Student: The target is a phosphinothricin acetyltransferase from Chromatiales, possibly just one domain of it. Its sequence: MEHTTITFEERLLEPQDFARRIGRVAARYPWLVLEENGKTIGYAYASEWKSRSAFRYTVESSIYLHPQAPRRQDCGKVLYGRLLSLLAREGYHKVIAAVTQPNDASMALHHGFGFVTAGYFHEVGYKFHDWIDVAYLELGLEKPSNGVY

The starting binder is an antibody Fv, numbered sequentially along each chain: VH: EVQLQESGPSLVKPSQTLSLTCSVTGDSNPFLAYSWIRKFPGNKLEYMGYIQFTGRTYYHPSLKSRISITRDTSKNQHYLQLSSVTTEDTATYYCANHDSDYWGEGTLVTVSA VL: DIVLTQSPATLSVTPGDSVSLSCRASQSVASNLHWYQQKSHESPRLLIKYASTRESGIPSRFSGSGSGTDFTLSINSVETEDFGMYFCQQVFTAHRTFGGGTKLEIK

The predicted pose of the binder on its target:
């Protein structure tokens, strides 16, 4: 990776609601931005999976890469790998990713890190007048020991 | 370009432990998962298991009492150990990245007295 | 465990023919199905990932289709270098099970 930078920043903000959501998530969970030559080409972040305290060691992860990002899969591996490494260092136990179907590129990226399918839900999403399947993938960040972190 | 290469003994006696090394070159990404697969005489492929970048493993249930997959990230290597082998473990053993787009050349291991 | 059944076991064709190879899963794997080619004394080569996405560098005469339980690998106008074994693999569960293979041979 020659000219990519991973930073917390709010420079590449989509719709106004998206910018507001980033602010709330960034206060509690890592957000990484991948830049090339000053332009944001992707981002990855963690967020709360479930609000109950029993789930505090489990996070949801998300990654986005610009469709025209050069060497998109390689950039994805670097960006997501850094997020997952940060989450492991922070003591999280499990990462959940929700991948809308079809999305072979995202499935390949997640599988490359060793995520496995934990669930497949049919027609639980709705976009552009179509019902959308969602795959839920999981990755363990370290082996359980006495249940203490 | 990513290259994988298996190494280890080609002959193992029954009841011993088969030990193989997979060396990875051309890929310095420490966050990838790696797999072991074997091909039996008669062209049957068996997925044995994988190791994630965190060190967590998955083992096929038929093997999980006998298999161990470990890694050394400083050497960019991962290792297969299969204990209590029998002649039915005679196979060509492959390592691959978990995406399965890069495979080693394979190494034939014969289990024979 | 998910069982993958490939058919036919052997397919004899003349170069230039178009063929279809079948893989049937014992339960749905959605689109989590890969196809590999393996020639004698070589390692498996990934052809198609996630049922229909051709791997980089694979000729356009190879294509995959299907979802759920029924999957097809199609080779349009078989070339002499295409002869060998073809395997499907499900990647829906951590077991990542392979099918028994189809041998494509010259007639």
């Amino acid at each position: 990776m020659e000219h990519t930078t991973i930073t917390f920043e709010e420079r590449l903000l989509e719709p106004q609601d998206f910018a507001r959501r980033i602010g709330r998530v960034a206060a509690r969970y890592p957000w990484l931005v991948l830049e090339e030559n000053g332009k944001t080409i992707g981002y990855a972040y963690a967020s709360e999976w479930k609000s109950r305290s029993a789930f505090r060691y489990t996070v949801e992860s998300s990654i986005y890469l610009h469709p025209q990002a050069p060497r998109r899969q390689d950039c994805g591996k670097v960006l997501y790998g850094r997020l997952l490494s940060l989450l492991a260092r922070e003591g999280y136990h499990k990462v959940i990713a929700a991948v809308t179907q079809p999305n072979d590129a995202s499935m390949a990226l997640h599988h490359g890190f060793g995520f496995v399918t934990a669930g497949y839900f049919h027609e639980v999403g709705y976009k552009f007048h179509d019902w959308i399947d969602v795959a839920y993938l999981e990755l363990g960040l370290e082996k359980p020991s006495n249940g203490v972190y | 370009e990513v290259q994988l290469q298996e190494s280890g003994p080609s002959l193992v006696k029954p009841s011993q432990t088969l030990s193989l090394t997979c060396s990875v070159t051309g890929d310095s990404n420490p966050f990838l998962a790696y797999s072991w697969i074997r091909k039996f005489p008669g062209n049957k492929l068996e997925y044995m298991g994988y190791i994630q970048f965190t060190g967590r493993t998955y083992y096929h249930p038929s093997l999980k009492s006998r298999i161990s997959i470990t890694r050394d990230t400083s050497k960019n290597q991962h290792y297969l150990q299969l204990s209590s082998v029998t002649t039915e473990d005679t196979a060509t053993y492959y390592c691959a990245n978990h995406d399965s787009d890069y495979w080693g050349e394979g190494t034939l291991v014969t289990v024979s007295a | 465990d998910i069982v993958l059944t490939q058919s036919p076991a052997t397919l004899s064709v003349t170069p230039g023919d178009s063929v279809s190879l079948s893989c049937r899963a014992s339960q749905s794997v959605a689109s989590n199905l890969h196809w590999y080619q393996q020639k004698s004394h070589e390692s498996p080569r990934l052809l198609i990932k996630y049922a229909s996405t051709r791997e980089s560098g694979i000729p356009s005469r190879f294509s995959g289709s299907g979802s759920g339980t029924d999957f097809t690998l199609s080779i349009n106008s078989v070339e002499t270098e295409d002869f060998g074994m073809y395997f499907c693999q499900q990647v829906f569960t951590a077991h990542r099970t392979f099918g028994g293979g189809t041998k494509l041979e010259i007639k």

Where does it sit?

Tutor: Against two target helices, around Lys77 to Ala88 and Asp104 to Phe113, and the neighboring strands and loops carrying Thr117, Tyr120 and Leu139 to Glu142. All structures and effects here are computed predictions, and real binding may differ.

Student: What does light-chain p.Tyr50Ile do in CDR-L2?

Tutor: It is predicted to destabilize the complex severely. Tyr50 lies against target Asp104, Met107, Ala108 and His111, hydrogen bonding to His111 and the Met107 backbone. Isoleucine has neither the broad ring nor the hydroxyl, which probably explains why the mutant cannot be placed reliably.

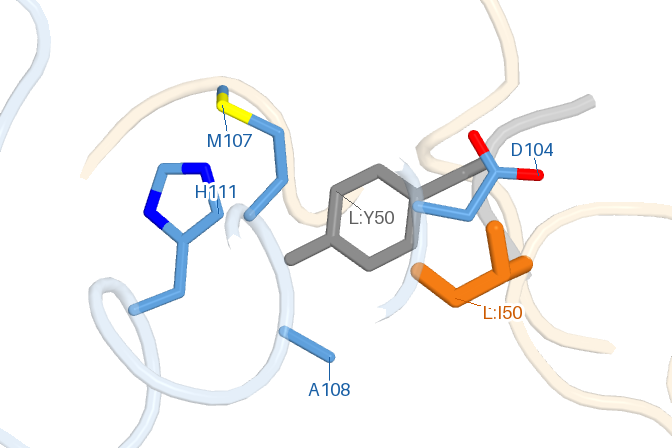
Light-chain p.Tyr50Ile beside target Asp104, Met107, Ala108 and His111, with the old side chain gray, the new one orange and target residues blue. Here and below, any dashes link polar atoms that lie close in one sampled model; only those that persist from model to model count as bonds in the text.

Student: And heavy-chain p.Leu32Ile, in CDR-H1?

Tutor: Predicted affinity holds steady. Leucine grazes target Lys77 and Gly112, and isoleucine only Gly112, so shifting the branch point seems to disturb little. The starting design stays.

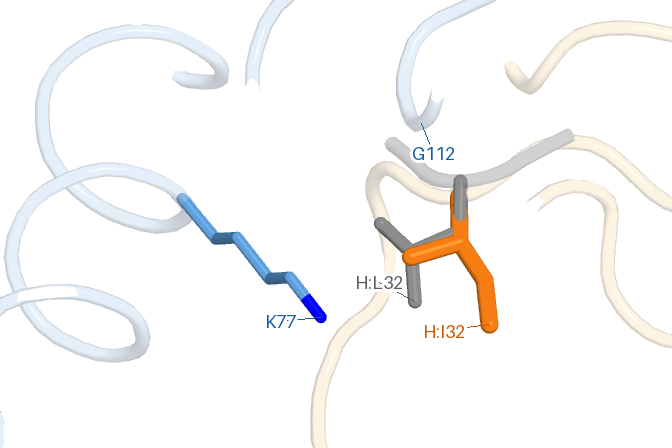
Heavy-chain p.Leu32Ile near target Lys77 and Gly112.

Student: What about heavy-chain p.Phe31Tyr with p.Thr57Ala?

Tutor: The modelled interface improves, making this the best design so far. Either ring at 31 covers target Gly81, Ser85 and Phe113, while position 57, in CDR-H2, has no lasting contact. The hydrogen bond to the target Gly114 backbone passes from heavy-chain Gln52 to heavy-chain Tyr50, and heavy-chain Phe53 reaches target Ser85. These shifts may help, but neither swap can be singled out.

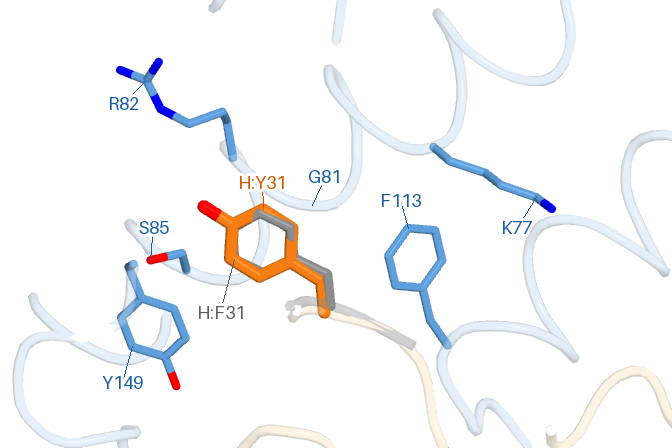
Heavy-chain p.Phe31Tyr near target Gly81, Ser85 and Phe113.

Student: How does heavy-chain p.Asn29Arg with p.Phe53Leu compare?

Tutor: It is far less likely to bind, by the model, which finds no dependable arrangement for it. Asn29 only brushes target Lys77 and Val78, whereas Phe53 rests on target Leu84, Ser85 and Tyr149. Arginine might repel Lys77, or leucine might cover less surface than the ring; the pair leaves this open.

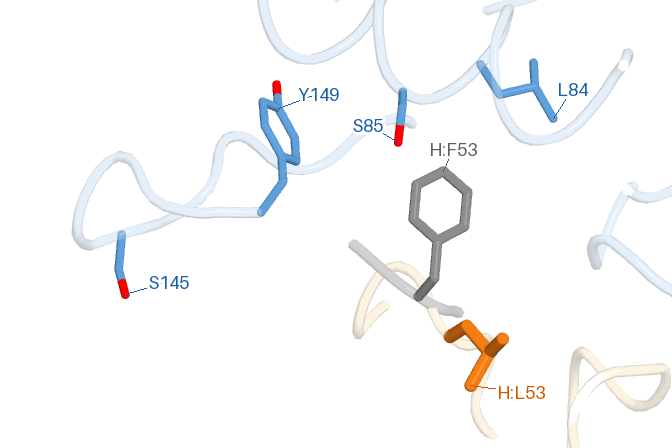
Heavy-chain p.Phe53Leu near target Leu84, Ser85 and Tyr149.

Student: What happens with heavy-chain p.Asp99Asn, in CDR-H3?

Tutor: Predicted affinity rises sharply, and this becomes the best design so far. Asp99 forms a salt bridge with target Lys77 in the starting design, but by now has only a hydrogen bond to the target Gly112 backbone. Asparagine bonds there too, and both touches target Ala108 and bonds to its backbone. Heavy-chain Ala33 also settles against target Phe113. An amide can donate hydrogen bonds to backbone carbonyls, which a carboxylate cannot, so it plausibly suits this helix end better.

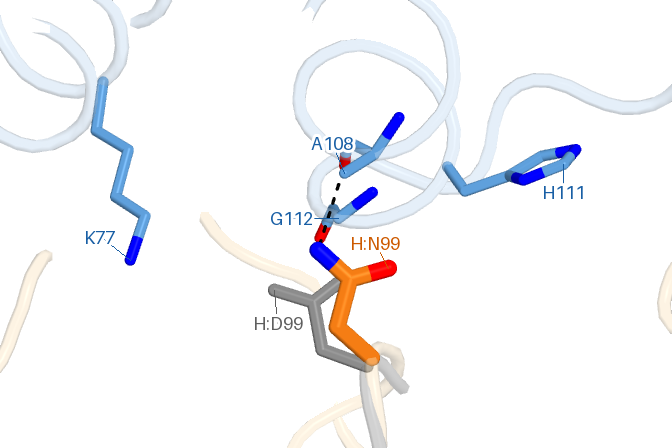
Heavy-chain p.Asp99Asn near target Lys77, Ala108 and Gly112.

Student: And light-chain p.Asn32Phe, in CDR-L1?

Tutor: The modelled interface is no better or worse, so Asn32 stays. It skims target Met107 and His111, while phenylalanine spreads over target Gln101, Met107, Tyr120 and Ala135. However, heavy-chain Ala33 loses target Phe113, and heavy-chain Asn99 loses its bond to target Gly112. Gains and losses may cancel.

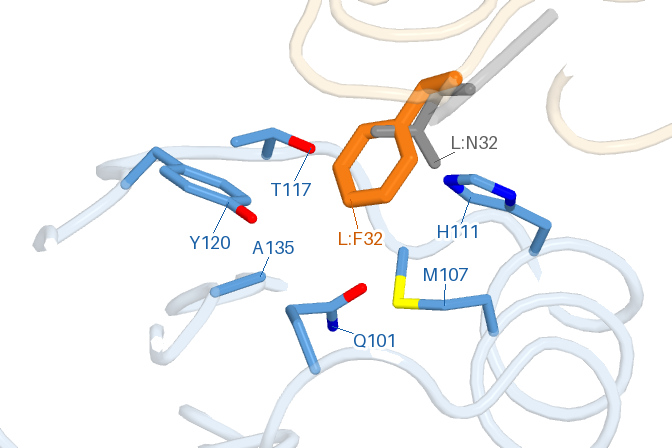
Light-chain p.Asn32Phe near target Gln101, Met107, Tyr120 and Ala135.

Student: What of heavy-chain p.Gln52Ile with p.His98Asn?

Tutor: The pair is predicted to stabilize the complex, and both carry forward in the best design so far. Position 52 trades a hydrogen bond to the target Gly140 backbone for nonpolar contact with target Leu139. Heavy-chain Arg56 takes over that bond, and heavy-chain Phe53 reaches target Leu141. In CDR-H3, His98 hardly meets the target, whereas Asn98 bonds to the target His111 backbone, although Asn99 loses its Gly112 bond. Either swap, or both, could be responsible.

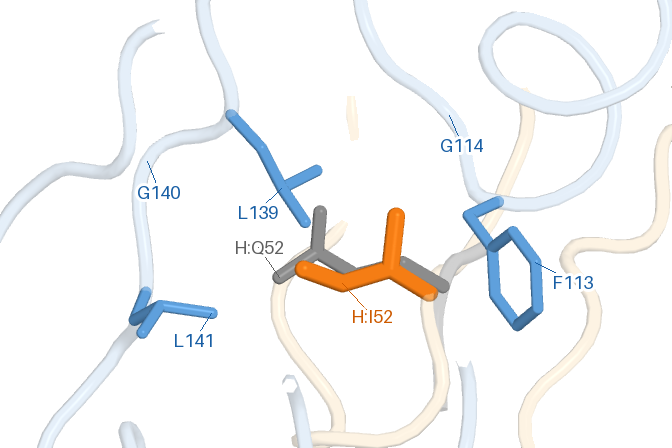
Heavy-chain p.Gln52Ile near target Leu139, Gly140 and Leu141.

Student: How about heavy-chain p.Tyr31Phe with p.Ser100Gly?

Tutor: Predicted affinity barely moves, and neither is kept. Phenylalanine covers target Gly81, Ser85 and Phe113 just as tyrosine does, and position 100 has no stable contact either way. The hydroxyl at 31 looks dispensable.

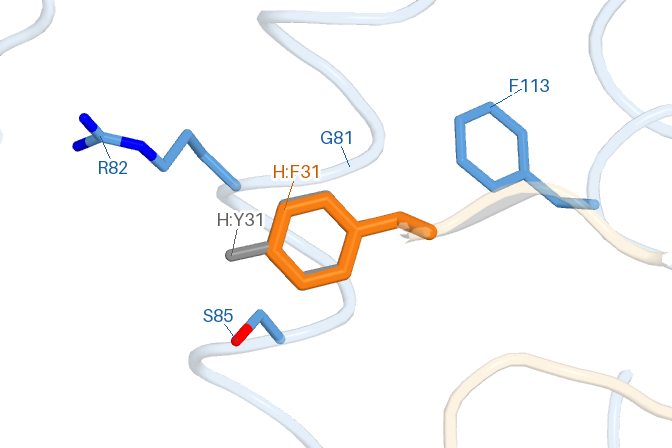
Heavy-chain p.Tyr31Phe near target Gly81, Ser85 and Phe113.

Student: And heavy-chain p.Thr54Asn with p.Tyr58Asp, both in CDR-H2?

Tutor: This mutant is about as likely to bind, by the model, and is set aside. Either residue at 54 only grazes target Ala88, Leu141 and Glu142, and aspartate at 58 gives up a faint touch on target Gly140. Both positions seem peripheral.

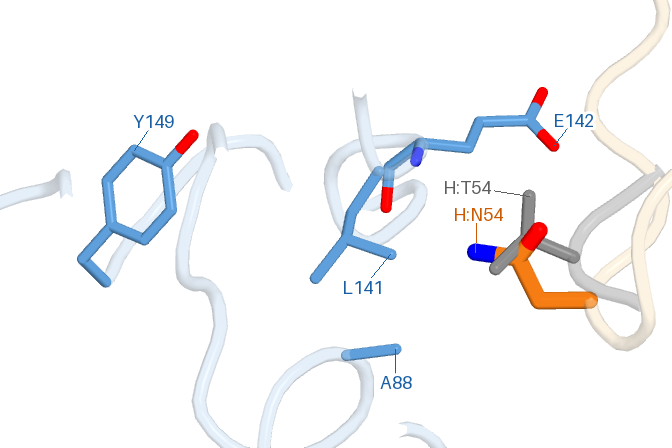
Heavy-chain p.Thr54Asn near target Ala88, Leu141 and Glu142.

Student: What do heavy-chain p.Tyr31Pro and p.Asn98Asp do together?

Tutor: The modelled interface deteriorates badly. Proline leaves target Gly81 and Ser85 and scarcely reaches Phe113, while Asp98 lacks the bond to the target His111 backbone. Bonds to the target backbone from heavy-chain Asn29, heavy-chain Arg56 and light-chain Tyr50 are lost too. Losing the ring, constraining the loop and replacing a donor with a negative charge could all contribute.

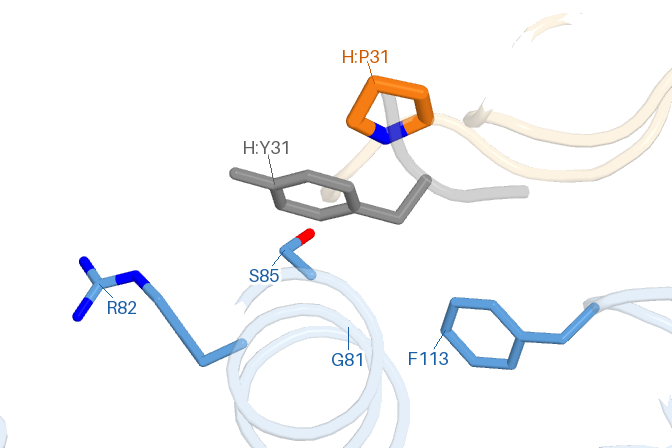
Heavy-chain p.Tyr31Pro near target Gly81, Ser85 and Phe113.

Student: What about heavy-chain p.Asn29Ile with p.Thr54Arg?

Tutor: Predicted affinity falls. Asn29 by now hydrogen bonds to the target Lys77 backbone, while isoleucine merely leans on Lys77 and Val78. Arg54 makes fuller contact with target Ala88 and Glu142 than threonine, but heavy-chain Arg56 loses its bond to target Gly140. The added packing apparently does not repay the lost bonds, though the blame cannot be divided.

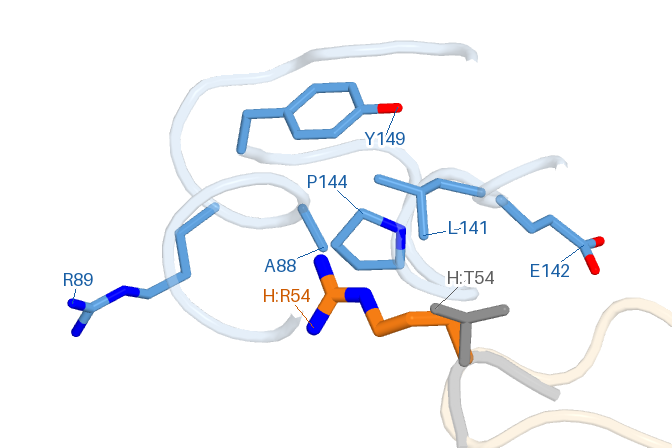
Heavy-chain p.Thr54Arg near target Ala88, Leu141 and Glu142.

Student: And heavy-chain p.Ala33Leu with light-chain p.Arg96Leu?

Tutor: Together they are predicted to destabilize the complex greatly. Leu33 keeps the backbone-to-backbone bond with target Gly112, but presses on that glycine instead of Phe113. Light-chain position 96 loses a glancing contact with target His111. Heavy-chain Asn29, Tyr50 and Phe53 also lose contacts, hinting that leucine crowds a close approach, although removing the arginine could matter too.

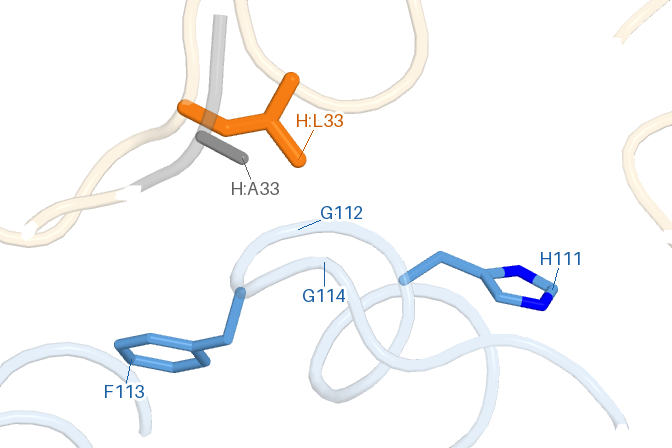
Heavy-chain p.Ala33Leu near target Gly112 and Phe113.

Student: How does heavy-chain p.Ile52Val with light-chain p.Ala30Pro fare?

Tutor: The modelled interface is essentially level, so neither is adopted. Valine still meets target Leu139, and proline, like alanine, sits against target Tyr120. Compact nonpolar residues appear adequate in both places.

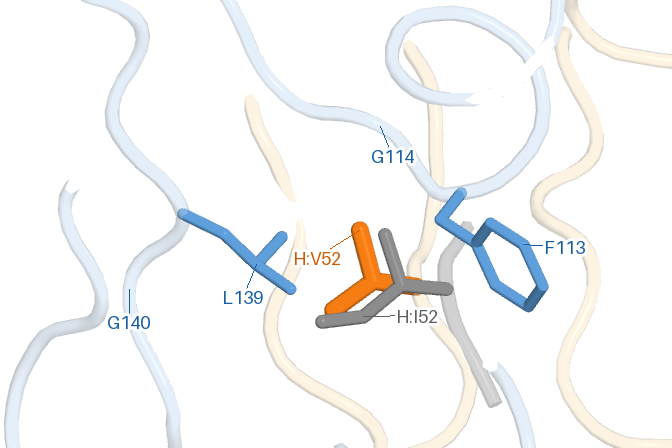
Heavy-chain p.Ile52Val near target Gly114, Leu139 and Gly140.

Student: And heavy-chain p.Tyr58Phe?

Tutor: Predicted affinity is practically unchanged, and tyrosine stays. Both rings only skim target Gly140, so the hydroxyl probably adds little.

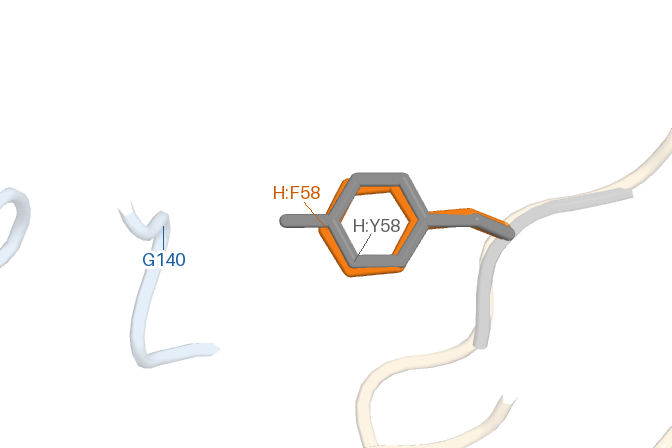
Heavy-chain p.Tyr58Phe near target Gly140.

Student: What about heavy-chain p.Tyr58Met with light-chain p.Ala94Gly?

Tutor: The mutant is no more or less likely to bind, by the model, and is not kept. Methionine drops the faint contact with target Gly140, and glycine, like alanine, just brushes target Val116. Heavy-chain Thr54 gains a bond to the target Leu141 backbone, without evident benefit.

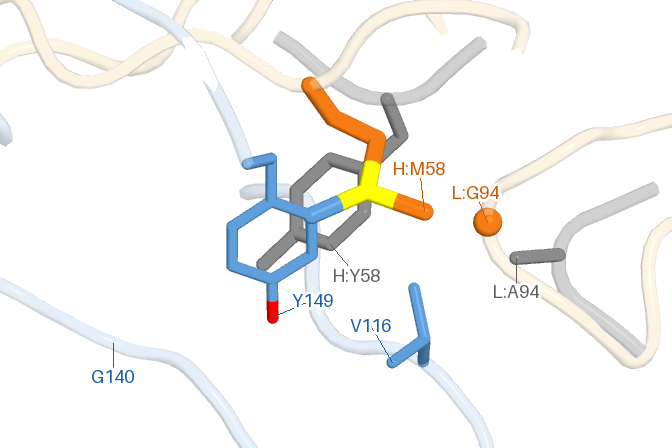
Light-chain p.Ala94Gly and heavy-chain p.Tyr58Met near target Val116 and Gly140.

Student: Which design is best overall?

Tutor: The one with heavy-chain p.Phe31Tyr, p.Gln52Ile, p.Thr57Ala, p.His98Asn and p.Asp99Asn. Its predicted affinity is far above that of the start, and its interface is confidently modelled. Its sequence: VH: EVQLQESGPSLVKPSQTLSLTCSVTGDSNPYLAYSWIRKFPGNKLEYMGYIIFTGRAYYHPSLKSRISITRDTSKNQHYLQLSSVTTEDTATYYCANNNSDYWGEGTLVTVSA VL: DIVLTQSPATLSVTPGDSVSLSCRASQSVASNLHWYQQKSHESPRLLIKYASTRESGIPSRFSGSGSGTDFTLSINSVETEDFGMYFCQQVFTAHRTFGGGTKLEIK

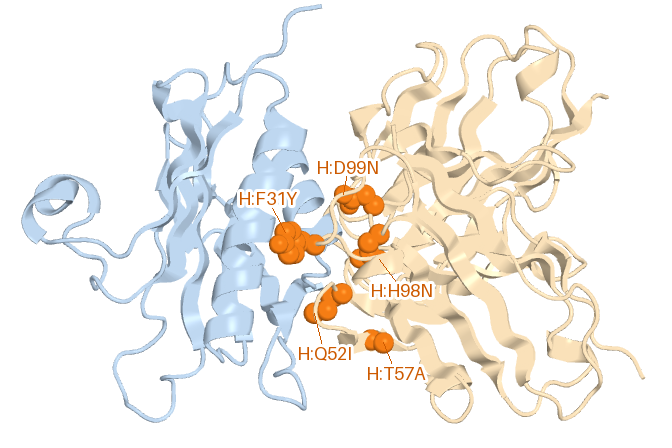
The whole final complex, with the target pale blue, the binder pale orange and side chains that differ from the start as orange spheres.

Student: So what does this target want from a binder?

Tutor: The predictions favor aromatic rings against its helices and neutral hydrogen bond donors facing its backbone. Single swaps give the firmest evidence: tyrosine at light-chain 50, by target Met107 and His111, and asparagine at heavy-chain 99, by target Ala108.

Paired swaps suggest the rest. In the heavy chain, the predictions favor tyrosine or phenylalanine at 31 over target Gly81 and Phe113, phenylalanine at 53 on target Leu84, and isoleucine or valine at 52 against target Leu139. They also favor asparagine at 29 and 98, and a small residue at 33. Heavy-chain 58 tolerates varied chemistry.

They argue against isoleucine at light-chain 50 and aspartate at heavy-chain 99. Less certainly, they disfavor proline at heavy-chain 31, bulk at 33, aspartate at 98, and extra packing that costs hydrogen bonds to the target backbone.